# Substitutions in a nanobody against an Asp23/Gls24 family protein

The target is an Asp23/Gls24 family envelope stress response protein from Erysipelotrichaceae.

Target sequence: MLNENNAMMVPDQYGQIVYNRSVFSAIARNVVEETEKVEVAETSKLFSSSHITRIEDGKLYISIPVRIAYNANVSDVCTGLQSRIFETISYMTDYKPEDIEIQVVGFIF

Starting nanobody, numbered sequentially along the chain: EVKLVESGGGLVQPGGSLRLSCAASGFAVIYNKMGWYRQTPGKQRDLVADITLLGGTKYGDSVKGRFTISRDNTKNTVYLQMNSLKPEDTAVYYCARGLFRHGRPEFYWGQGTQVTVSS

In silico complex, binder last:
């Protein structure tokens, strides 16, 4: 049902339900928030959820900015986050993300 | 508070139909993976049907073509339409909110409703 750049449309008996791509952003954010040694790096409250995801040609792309604990293995944390975001979105929606980028923008001291 | 309340179970003859309802509160069903599972004594709960956020559905092999999962946003309710019921469908049916936490499925369950298919 991903056939728009910014939205997913699902038919119901009265018309359609329109899901903004921020639904996928919320799932990705929740995965980060449940993970130790990492936090979402908020850059702007107004657009942060809508900037985490994009949909192009029916493909879902995710890019989430994070800060990582200074004493953590950055590569392991990022690879783990990518795997869990992929699995969670796949489980919750049956839709497979095309690419998941973890933007390390800083550290937690 | 998250709450799931199943209803609509009962006794029905083979070939009959039932419609189960799962009224949800504390969250919106359209933003969650929802499902129906069933359990007979001494066995694990088996998937009957689920519906994803995006409306995709999956069914257990033994119920495909006979059962239909659906949801109604205005009533925040998930349904299971069960047609052509067989004695093998006798079980307690549970509504579930499906979550995926720490790399694996996690479920919040309702109380269950008994379905008995008997001549």
């Amino acid at each position: 049902m991903l056939n728009e750049n910014n939205a997913m449309m699902v038919p119901d008996q009265y018309g359609q339900i329109v899901y903004n791509r921020s639904v996928f952003s919320a799932i990705a954010r929740n995965v980060v928030e449940e993970t130790e040694k990492v936090e979402v790096a908020e850059t702007s409250k107004l657009f942060s959820s809508s900037h985490i995801t994009r949909i192009e040609d029916g493909k879902l792309y995710i890019s989430i900015p994070v800060r990582i604990a200074y004493n953590a293995n950055v590569s392991d944390v990022c690879t783990g986050l990518q795997s869990r975001i992929f699995e969670t979105i796949s489980y919750m929606t049956d839709y497979k993300p095309e690419d998941i980028e973890i933007q390390v923008v800083g550290f937690i001291f | 508070e998250v709450k799931l309340v199943e209803s609509g179970g009962g006794l029905v003859q083979p070939g009959g139909s039932l419609r189960l309802s799962c009224a949800a509160s504390g969250f919106a069903v359209i933003y969650n993976k929802m499902g129906w599972y069933r359990q007979t004594p001494g066995k694990q709960r088996d998937l009957v049907a689920d519906i994803t956020l995006l409306g995709g559905t999956k069914y257990g092999d033994s119920v495909k073509g006979r059962f239909t999962i659906s949801r109604d946003n205005t009533k925040n309710t998930v349904y299971l339409q069960m047609n052509s019921l067989k004695p093998e469908d006798t079980a307690v049916y549970y509504c579930a909110r499906g979550l995926f936490r720490h790399g694996r499925p996690e479920f919040y369950w309702g109380q269950g409703t008994q379905v008995t298919v008997s001549s």

All structures and effects on binding are computed rather than measured, and may be mistaken.

1. L54I+L99W is predicted to destabilize the complex greatly. In the starting design, Leu54 of the binder's CDR2 lies against target Met8, Tyr19, Phe24 and Thr93, while Leu99 of CDR3 only grazes target Tyr91. The variant cannot be placed reliably on the target. Reshaping the well-packed leucine is a plausible cause, but its effect cannot be separated from that of the bulky tryptophan. The starting design remains the running best.

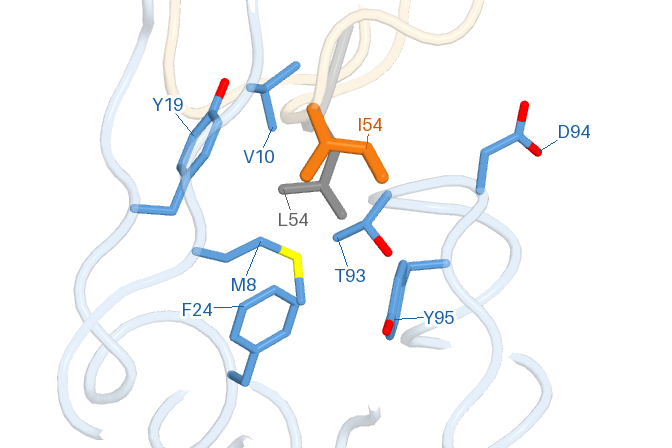
L54I, with the old side chain in gray, the new one in orange, and target residues including Met8, Tyr19, Phe24 and Thr93 in blue. The close-ups each come from a single predicted structure, whose polar contacts are dashed; the text follows the consensus of the predictions, so the two can differ.

2. L54V gives a poorer predicted binder and is set aside. Valine is shorter than leucine and branches closer to the backbone, so it may fail to fill the largely hydrophobic patch around target Tyr19 and Phe24. No dependable pose is available to confirm this, but hydrophobicity alone appears insufficient at this CDR2 position.

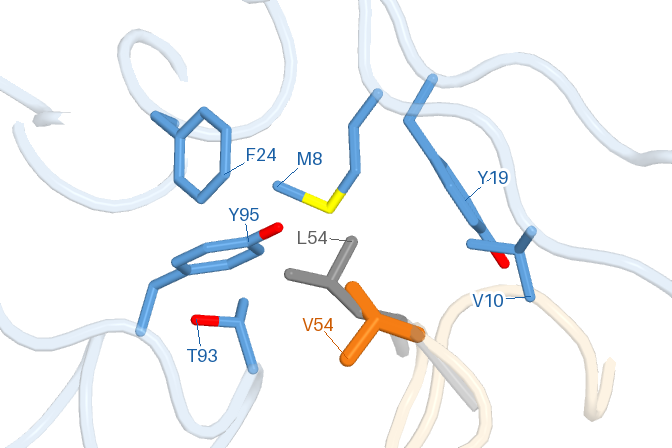
L54V among target Met8, Tyr19, Phe24 and Thr93.

3. With H102I in CDR3, predicted binding is far poorer, and the substitution is not kept. Binder His102 rests against target Glu34 and hydrogen bonds to it through the backbone, whereas the variant has no well-defined binding mode. A branched, nonpolar side chain is probably a poor neighbor for the carboxylate, and it may also bend the loop away from that hydrogen bond.

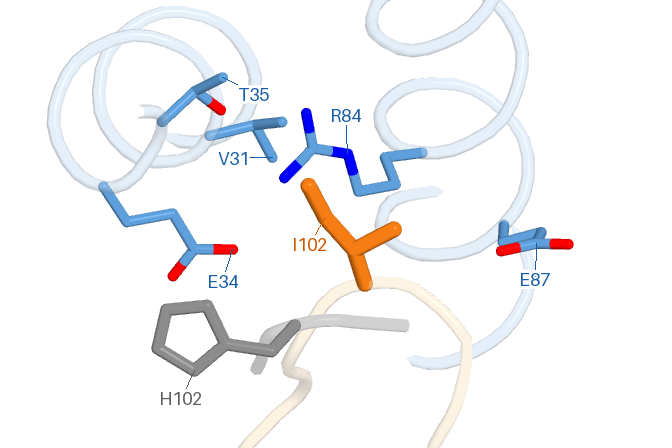
H102I laid onto the earlier design's pose, with target Val31, Glu34, Arg84 and Glu87.

4. Y31R in CDR1 leaves the predicted stability of the complex about unchanged. The binder's tyrosine packs against target Tyr19, and the arginine exchanges this for a glancing contact with target Val23. The contacts do not explain why the loss costs so little, although an aromatic ring seems dispensable in this setting. The starting design is retained.

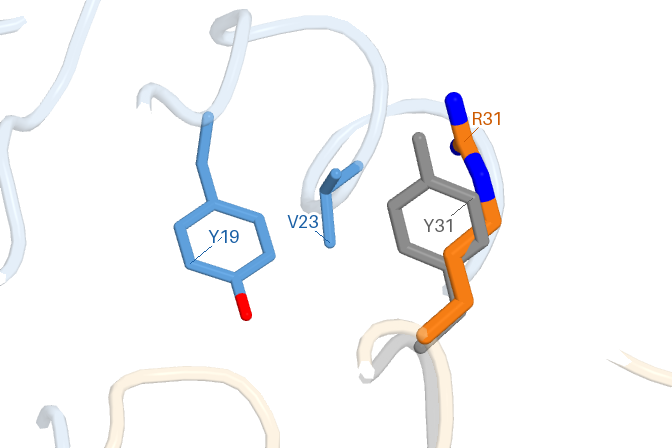
Y31R beside target Tyr19 and Val23.

5. R101G is predicted to destabilize the complex, so the running best stands. Arg101 of the binder's CDR3 makes only marginal contact with target Glu34, yet the glycine variant has no reliable placement. So slight a contact hardly accounts for the result. Glycine may loosen the loop, or removing a positive charge may reduce attraction to the nearby glutamate.

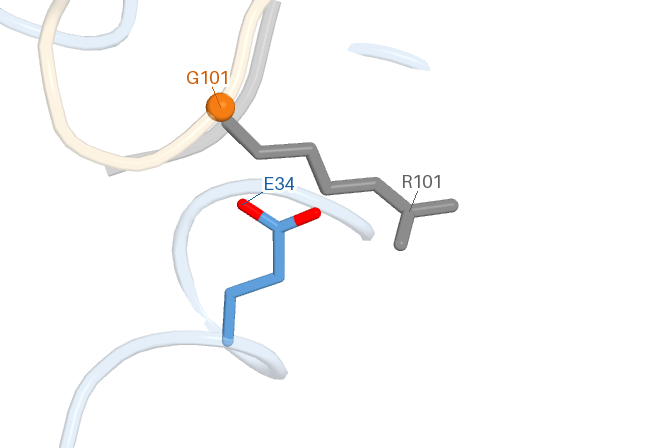
R101G near target Glu34.

6. The CDR2 pair T52H+L53Y makes a much poorer predicted binder and is discarded. Binder Thr52 lies along target Met92, Thr93 and Asp94, hydrogen bonding to the Thr93 backbone. Binder Leu53 contacts the same methionine and threonine, while its backbone bonds to target Tyr19 and to the Met92 backbone. The variant's pose is uncertain. Two rings may crowd this close approach of the chains, though neither can be blamed individually.

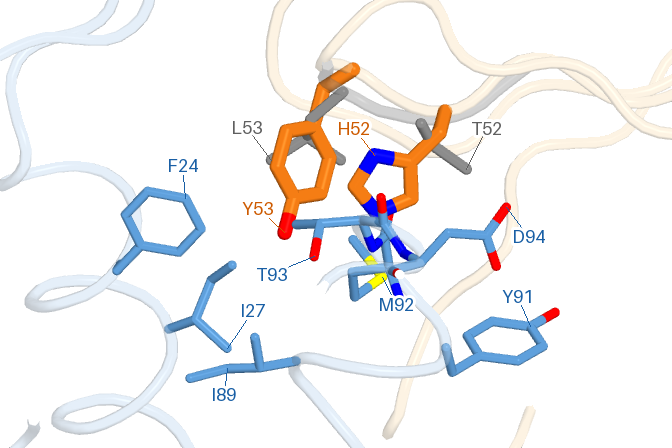
T52H+L53Y superimposed on the earlier design's pose, with target Phe24, Ile27, Met92, Thr93 and Asp94.

7. L53I is predicted to stabilize the complex. The isoleucine preserves both backbone hydrogen bonds and the packing against target Met92 and Thr93, and it adds packing against target Tyr19. A side chain of the same size but different branching thus seems to reach more of the surface without disturbing the backbone. This variant becomes the running best.

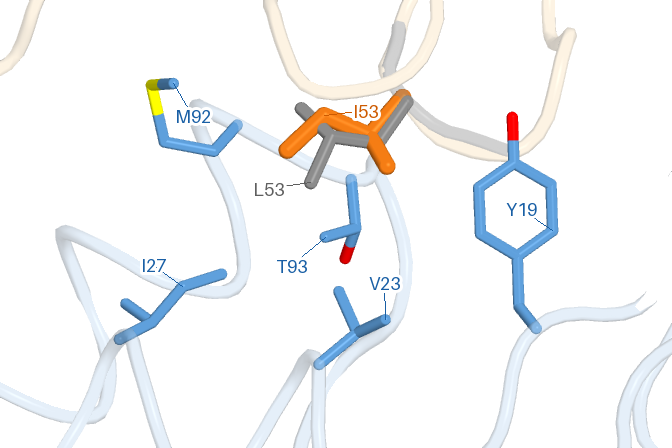
L53I with target Tyr19, Val23, Ile27, Met92 and Thr93.

8. Adding H102K+G103D in CDR3 yields a poorer predicted binder than L53I alone. The lysine loses the histidine's packing and backbone hydrogen bond with target Glu34 and finds no lasting partner. Where glycine only brushed target Arg84 and Glu87, the aspartate packs against the arginine but brings its negative charge close to the glutamate. Binder Arg101 gains a salt bridge to target Glu34, apparently too little compensation, and the pair is dropped.

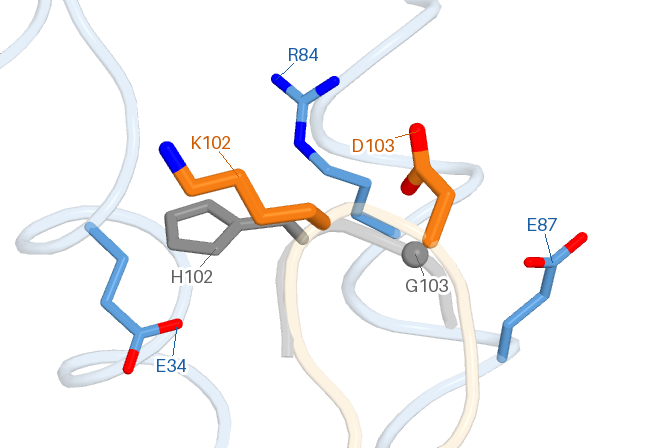
H102K+G103D facing target Glu34, Arg84 and Glu87.

9. Y31K+F100L is predicted to destabilize the complex and is not carried forward. In CDR1, the lysine fails to replace the tyrosine's packing against target Tyr19. In CDR3, the leucine still meets target Glu87, Thr88 and Tyr91, as the phenylalanine does. Elsewhere, binder Thr52 gains contact with target Met92, but binder His102 loses its hydrogen bond to target Glu34 and binder Pro105 leaves target Tyr91. CDR3 may therefore sit less well, although either substitution could be responsible.

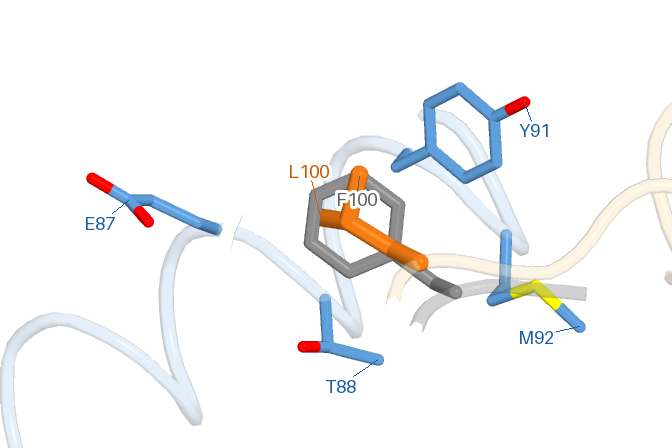
F100L against target Glu87, Thr88, Tyr91 and Met92.

10. A far poorer predicted binder results from I30L+R101F, leaving L53I as the running best. Ile30 of the binder's CDR1 touches target Ile17 and makes a backbone hydrogen bond to target Tyr19, while binder Arg101 lies just within reach of target Glu34. The variant gives no trustworthy pose. Removing the arginine is also unfavorable in round 5, but the altered branching in CDR1 may contribute here.

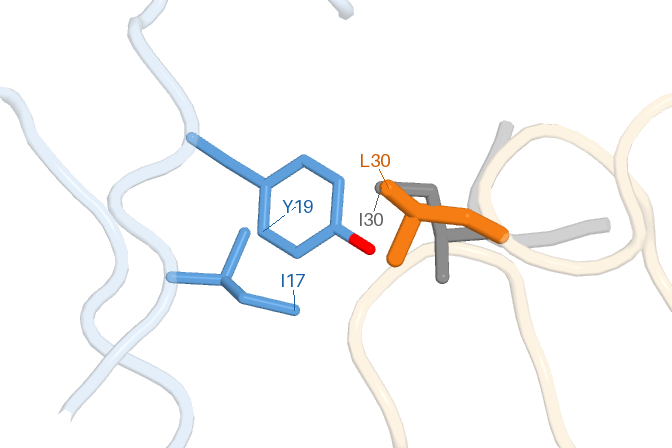
I30L next to target Ile17 and Tyr19.

11. I53L+L54I is predicted to destabilize the complex severely and is rejected. In the running best, binder Ile53 covers target Tyr19, Met92 and Thr93, and binder Leu54 sits among target Met8, Tyr19, Phe24, Thr93 and Tyr95. The new contacts cannot be assigned reliably. Because I53L restores the starting residue, this variant is simply the start with L54I. Together with rounds 1 and 2, it suggests that position 54 tolerates branching near the backbone poorly.

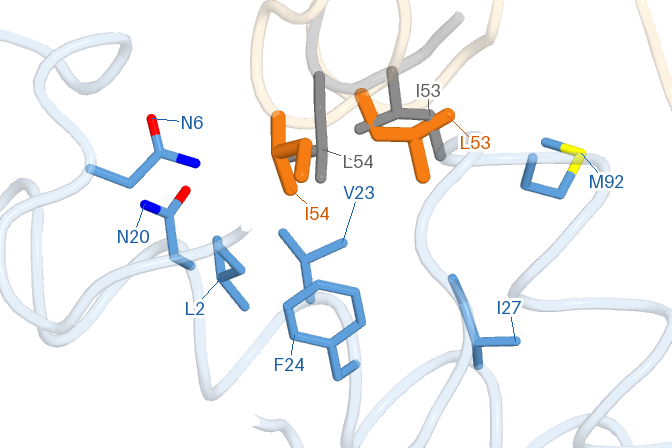
I53L+L54I with target Asn20, Val23, Phe24, Ile27 and Met92.

12. T52N+I53L produces a better predicted binder and becomes the running best. Binder Asn52 keeps the threonine's hydrogen bond to the target Thr93 backbone and adds one to target Asp94, as its longer amide side chain plausibly allows. The pose shifts: binder Leu53 retains both backbone bonds and now lies against target Val23, Ile27 and Met92. Binder Leu54 reaches target Asn20 and Val23, and binder Lys33 forms a salt bridge with target Asp94, while binder Ile30 and Tyr31 give up their contacts with target Ile17 and Tyr19. Only T52N now differs from the start, so the advantage over that design belongs to the asparagine.

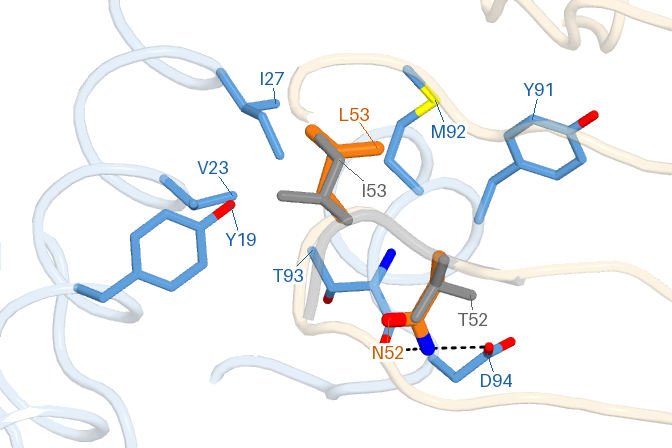
T52N+I53L with target Tyr19, Val23, Ile27, Met92, Thr93 and Asp94.

13. L53G+P105L is predicted to destabilize the complex by a large margin, and neither substitution is kept. Glycine removes the CDR2 side chain that meets target Val23, Ile27 and Met92, and leucine replaces the CDR3 proline that leans on target Tyr91. No convincing bound arrangement emerges. Lost hydrophobic packing and greater freedom in either loop are both possible causes.

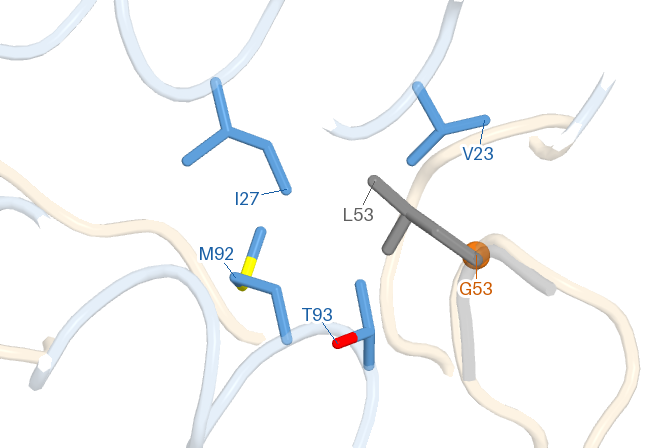
L53G placed on the earlier design's pose, with target Val23, Ile27, Met92 and Thr93.

14. With N52T+L53Y, the design is a much poorer predicted binder, and the running best is unchanged. The pair removes the asparagine that bonds to target Asp94 and puts a large ring where leucine meets target Val23, Ile27 and Met92, leaving the pose unresolved. This variant amounts to the start with L53Y, which supports the inference from round 6 that tyrosine is too bulky here.

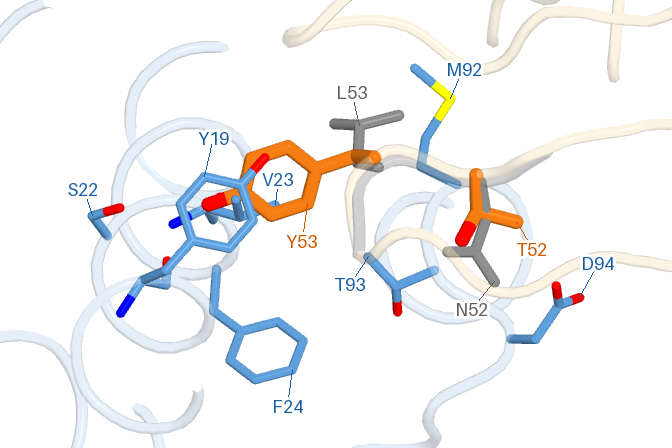
N52T+L53Y overlaid on the earlier design's pose, with target Tyr19, Val23, Met92, Thr93 and Asp94.

15. The CDR3 pair F100H+P105Y is predicted to destabilize the complex strongly and is left behind. Binder Phe100 spans Glu87, Thr88 and Tyr91 on a target helix, and binder Pro105 touches the same tyrosine. The variant cannot be positioned with confidence. Histidine offers a smaller, more polar ring, while tyrosine adds bulk and releases the proline's backbone constraint, so either might spoil the fit.

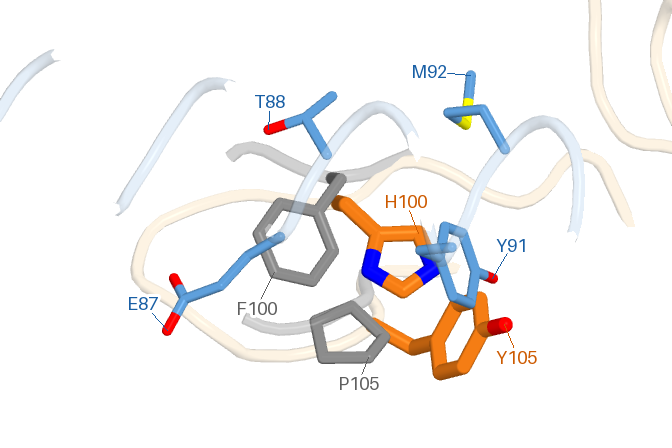
F100H+P105Y laid onto the earlier design's pose, with target Glu87, Thr88, Tyr91 and Met92.

16. G98I in CDR3 gives a better predicted binder and joins T52N in the running best. Glycine scarcely reaches target Tyr91 and Met92, whereas isoleucine packs against the tyrosine. Binder Phe100 gains contact with target Met92, and binder His102 regains its packing and backbone hydrogen bond with target Glu34. Filling this space may seat CDR3 more firmly, apparently outweighing the loss of the salt bridge from binder Lys33 to target Asp94 and of the contact between binder Leu53 and target Ile27.

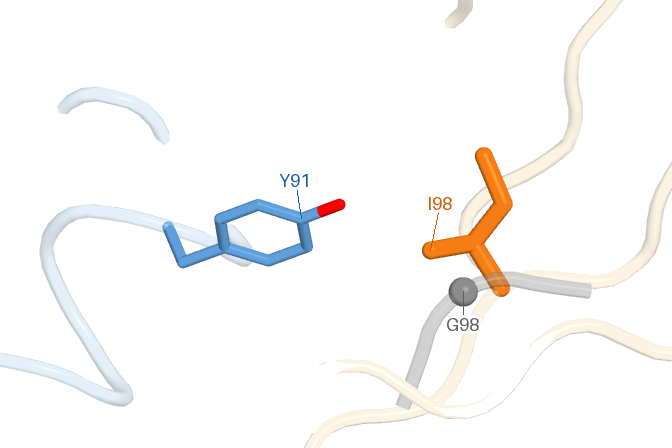
G98I beside target Tyr91.

17. Y31K is predicted to destabilize the complex greatly and is not adopted. In the running best, binder Tyr31 again lies against target Tyr19, while the lysine variant has no dependable pose. Lost aromatic packing may matter, but arginine is tolerated in round 4, so neither ring loss nor positive charge is a sufficient explanation. The difference may lie in lysine itself or in the altered background.

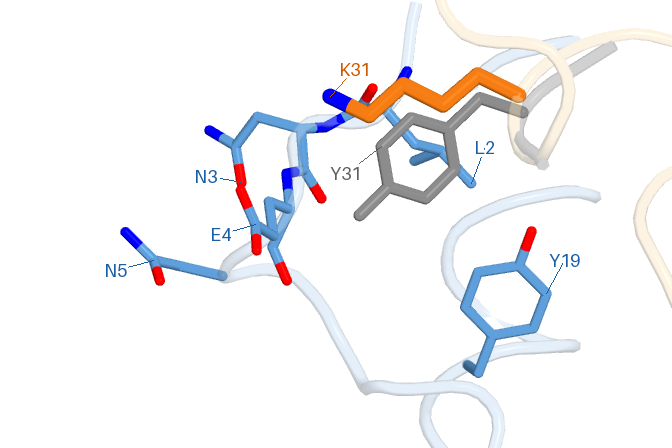
Y31K superimposed on the earlier design's pose, with target Leu2, Asn3, Glu4, Asn5 and Tyr19.

The best design overall carries T52N+G98I and is a far better predicted binder than the start, with a confidently modelled interface.

Final sequence: EVKLVESGGGLVQPGGSLRLSCAASGFAVIYNKMGWYRQTPGKQRDLVADINLLGGTKYGDSVKGRFTISRDNTKNTVYLQMNSLKPEDTAVYYCARILFRHGRPEFYWGQGTQVTVSS

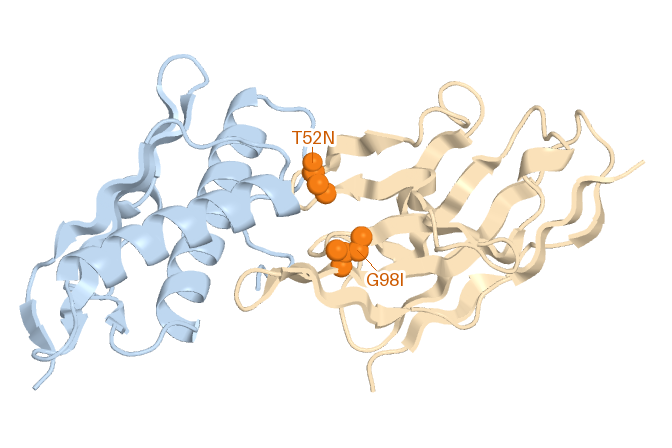
The whole final complex, with the target in pale blue, the binder in pale orange and the side chains of T52N+G98I as orange spheres.

The predictions favor a binder that engages the target from Tyr91 to Asp94, together with the helical surface around Tyr19, Val23 and Phe24. In CDR2, position 52 is best served by a compact polar side chain, with asparagine bonding to both target Asp94 and the Thr93 backbone. Binder Lys58 adds a salt bridge to that aspartate, although it is not varied here. Position 53 suits a medium aliphatic residue whose backbone can bond to target Tyr19 and Met92. Isoleucine is preferred beside binder Thr52 but is untested beside Asn52. Position 54 favors leucine, lying against target Phe24 and Thr93.

Around target Tyr91, the predictions favor nonpolar packing from binder Ile98, Phe100 and Pro105, although only position 98 is tested alone. The unvaried binder Lys33 also packs here and bonds to the tyrosine's backbone. On either side, binder His102 is best kept against target Glu34, with binder Arg101 next to it, and binder Tyr31 against target Tyr19.

The single substitutions argue against valine at binder position 54, glycine at 101, isoleucine at 102 and lysine at 31, and the pairs that include a reversion argue against tyrosine at 53 and isoleucine at 54. With less certainty, the other pairs discourage removing the side chain at 53, replacing Phe100 or Pro105, and placing a negative charge near target Glu87.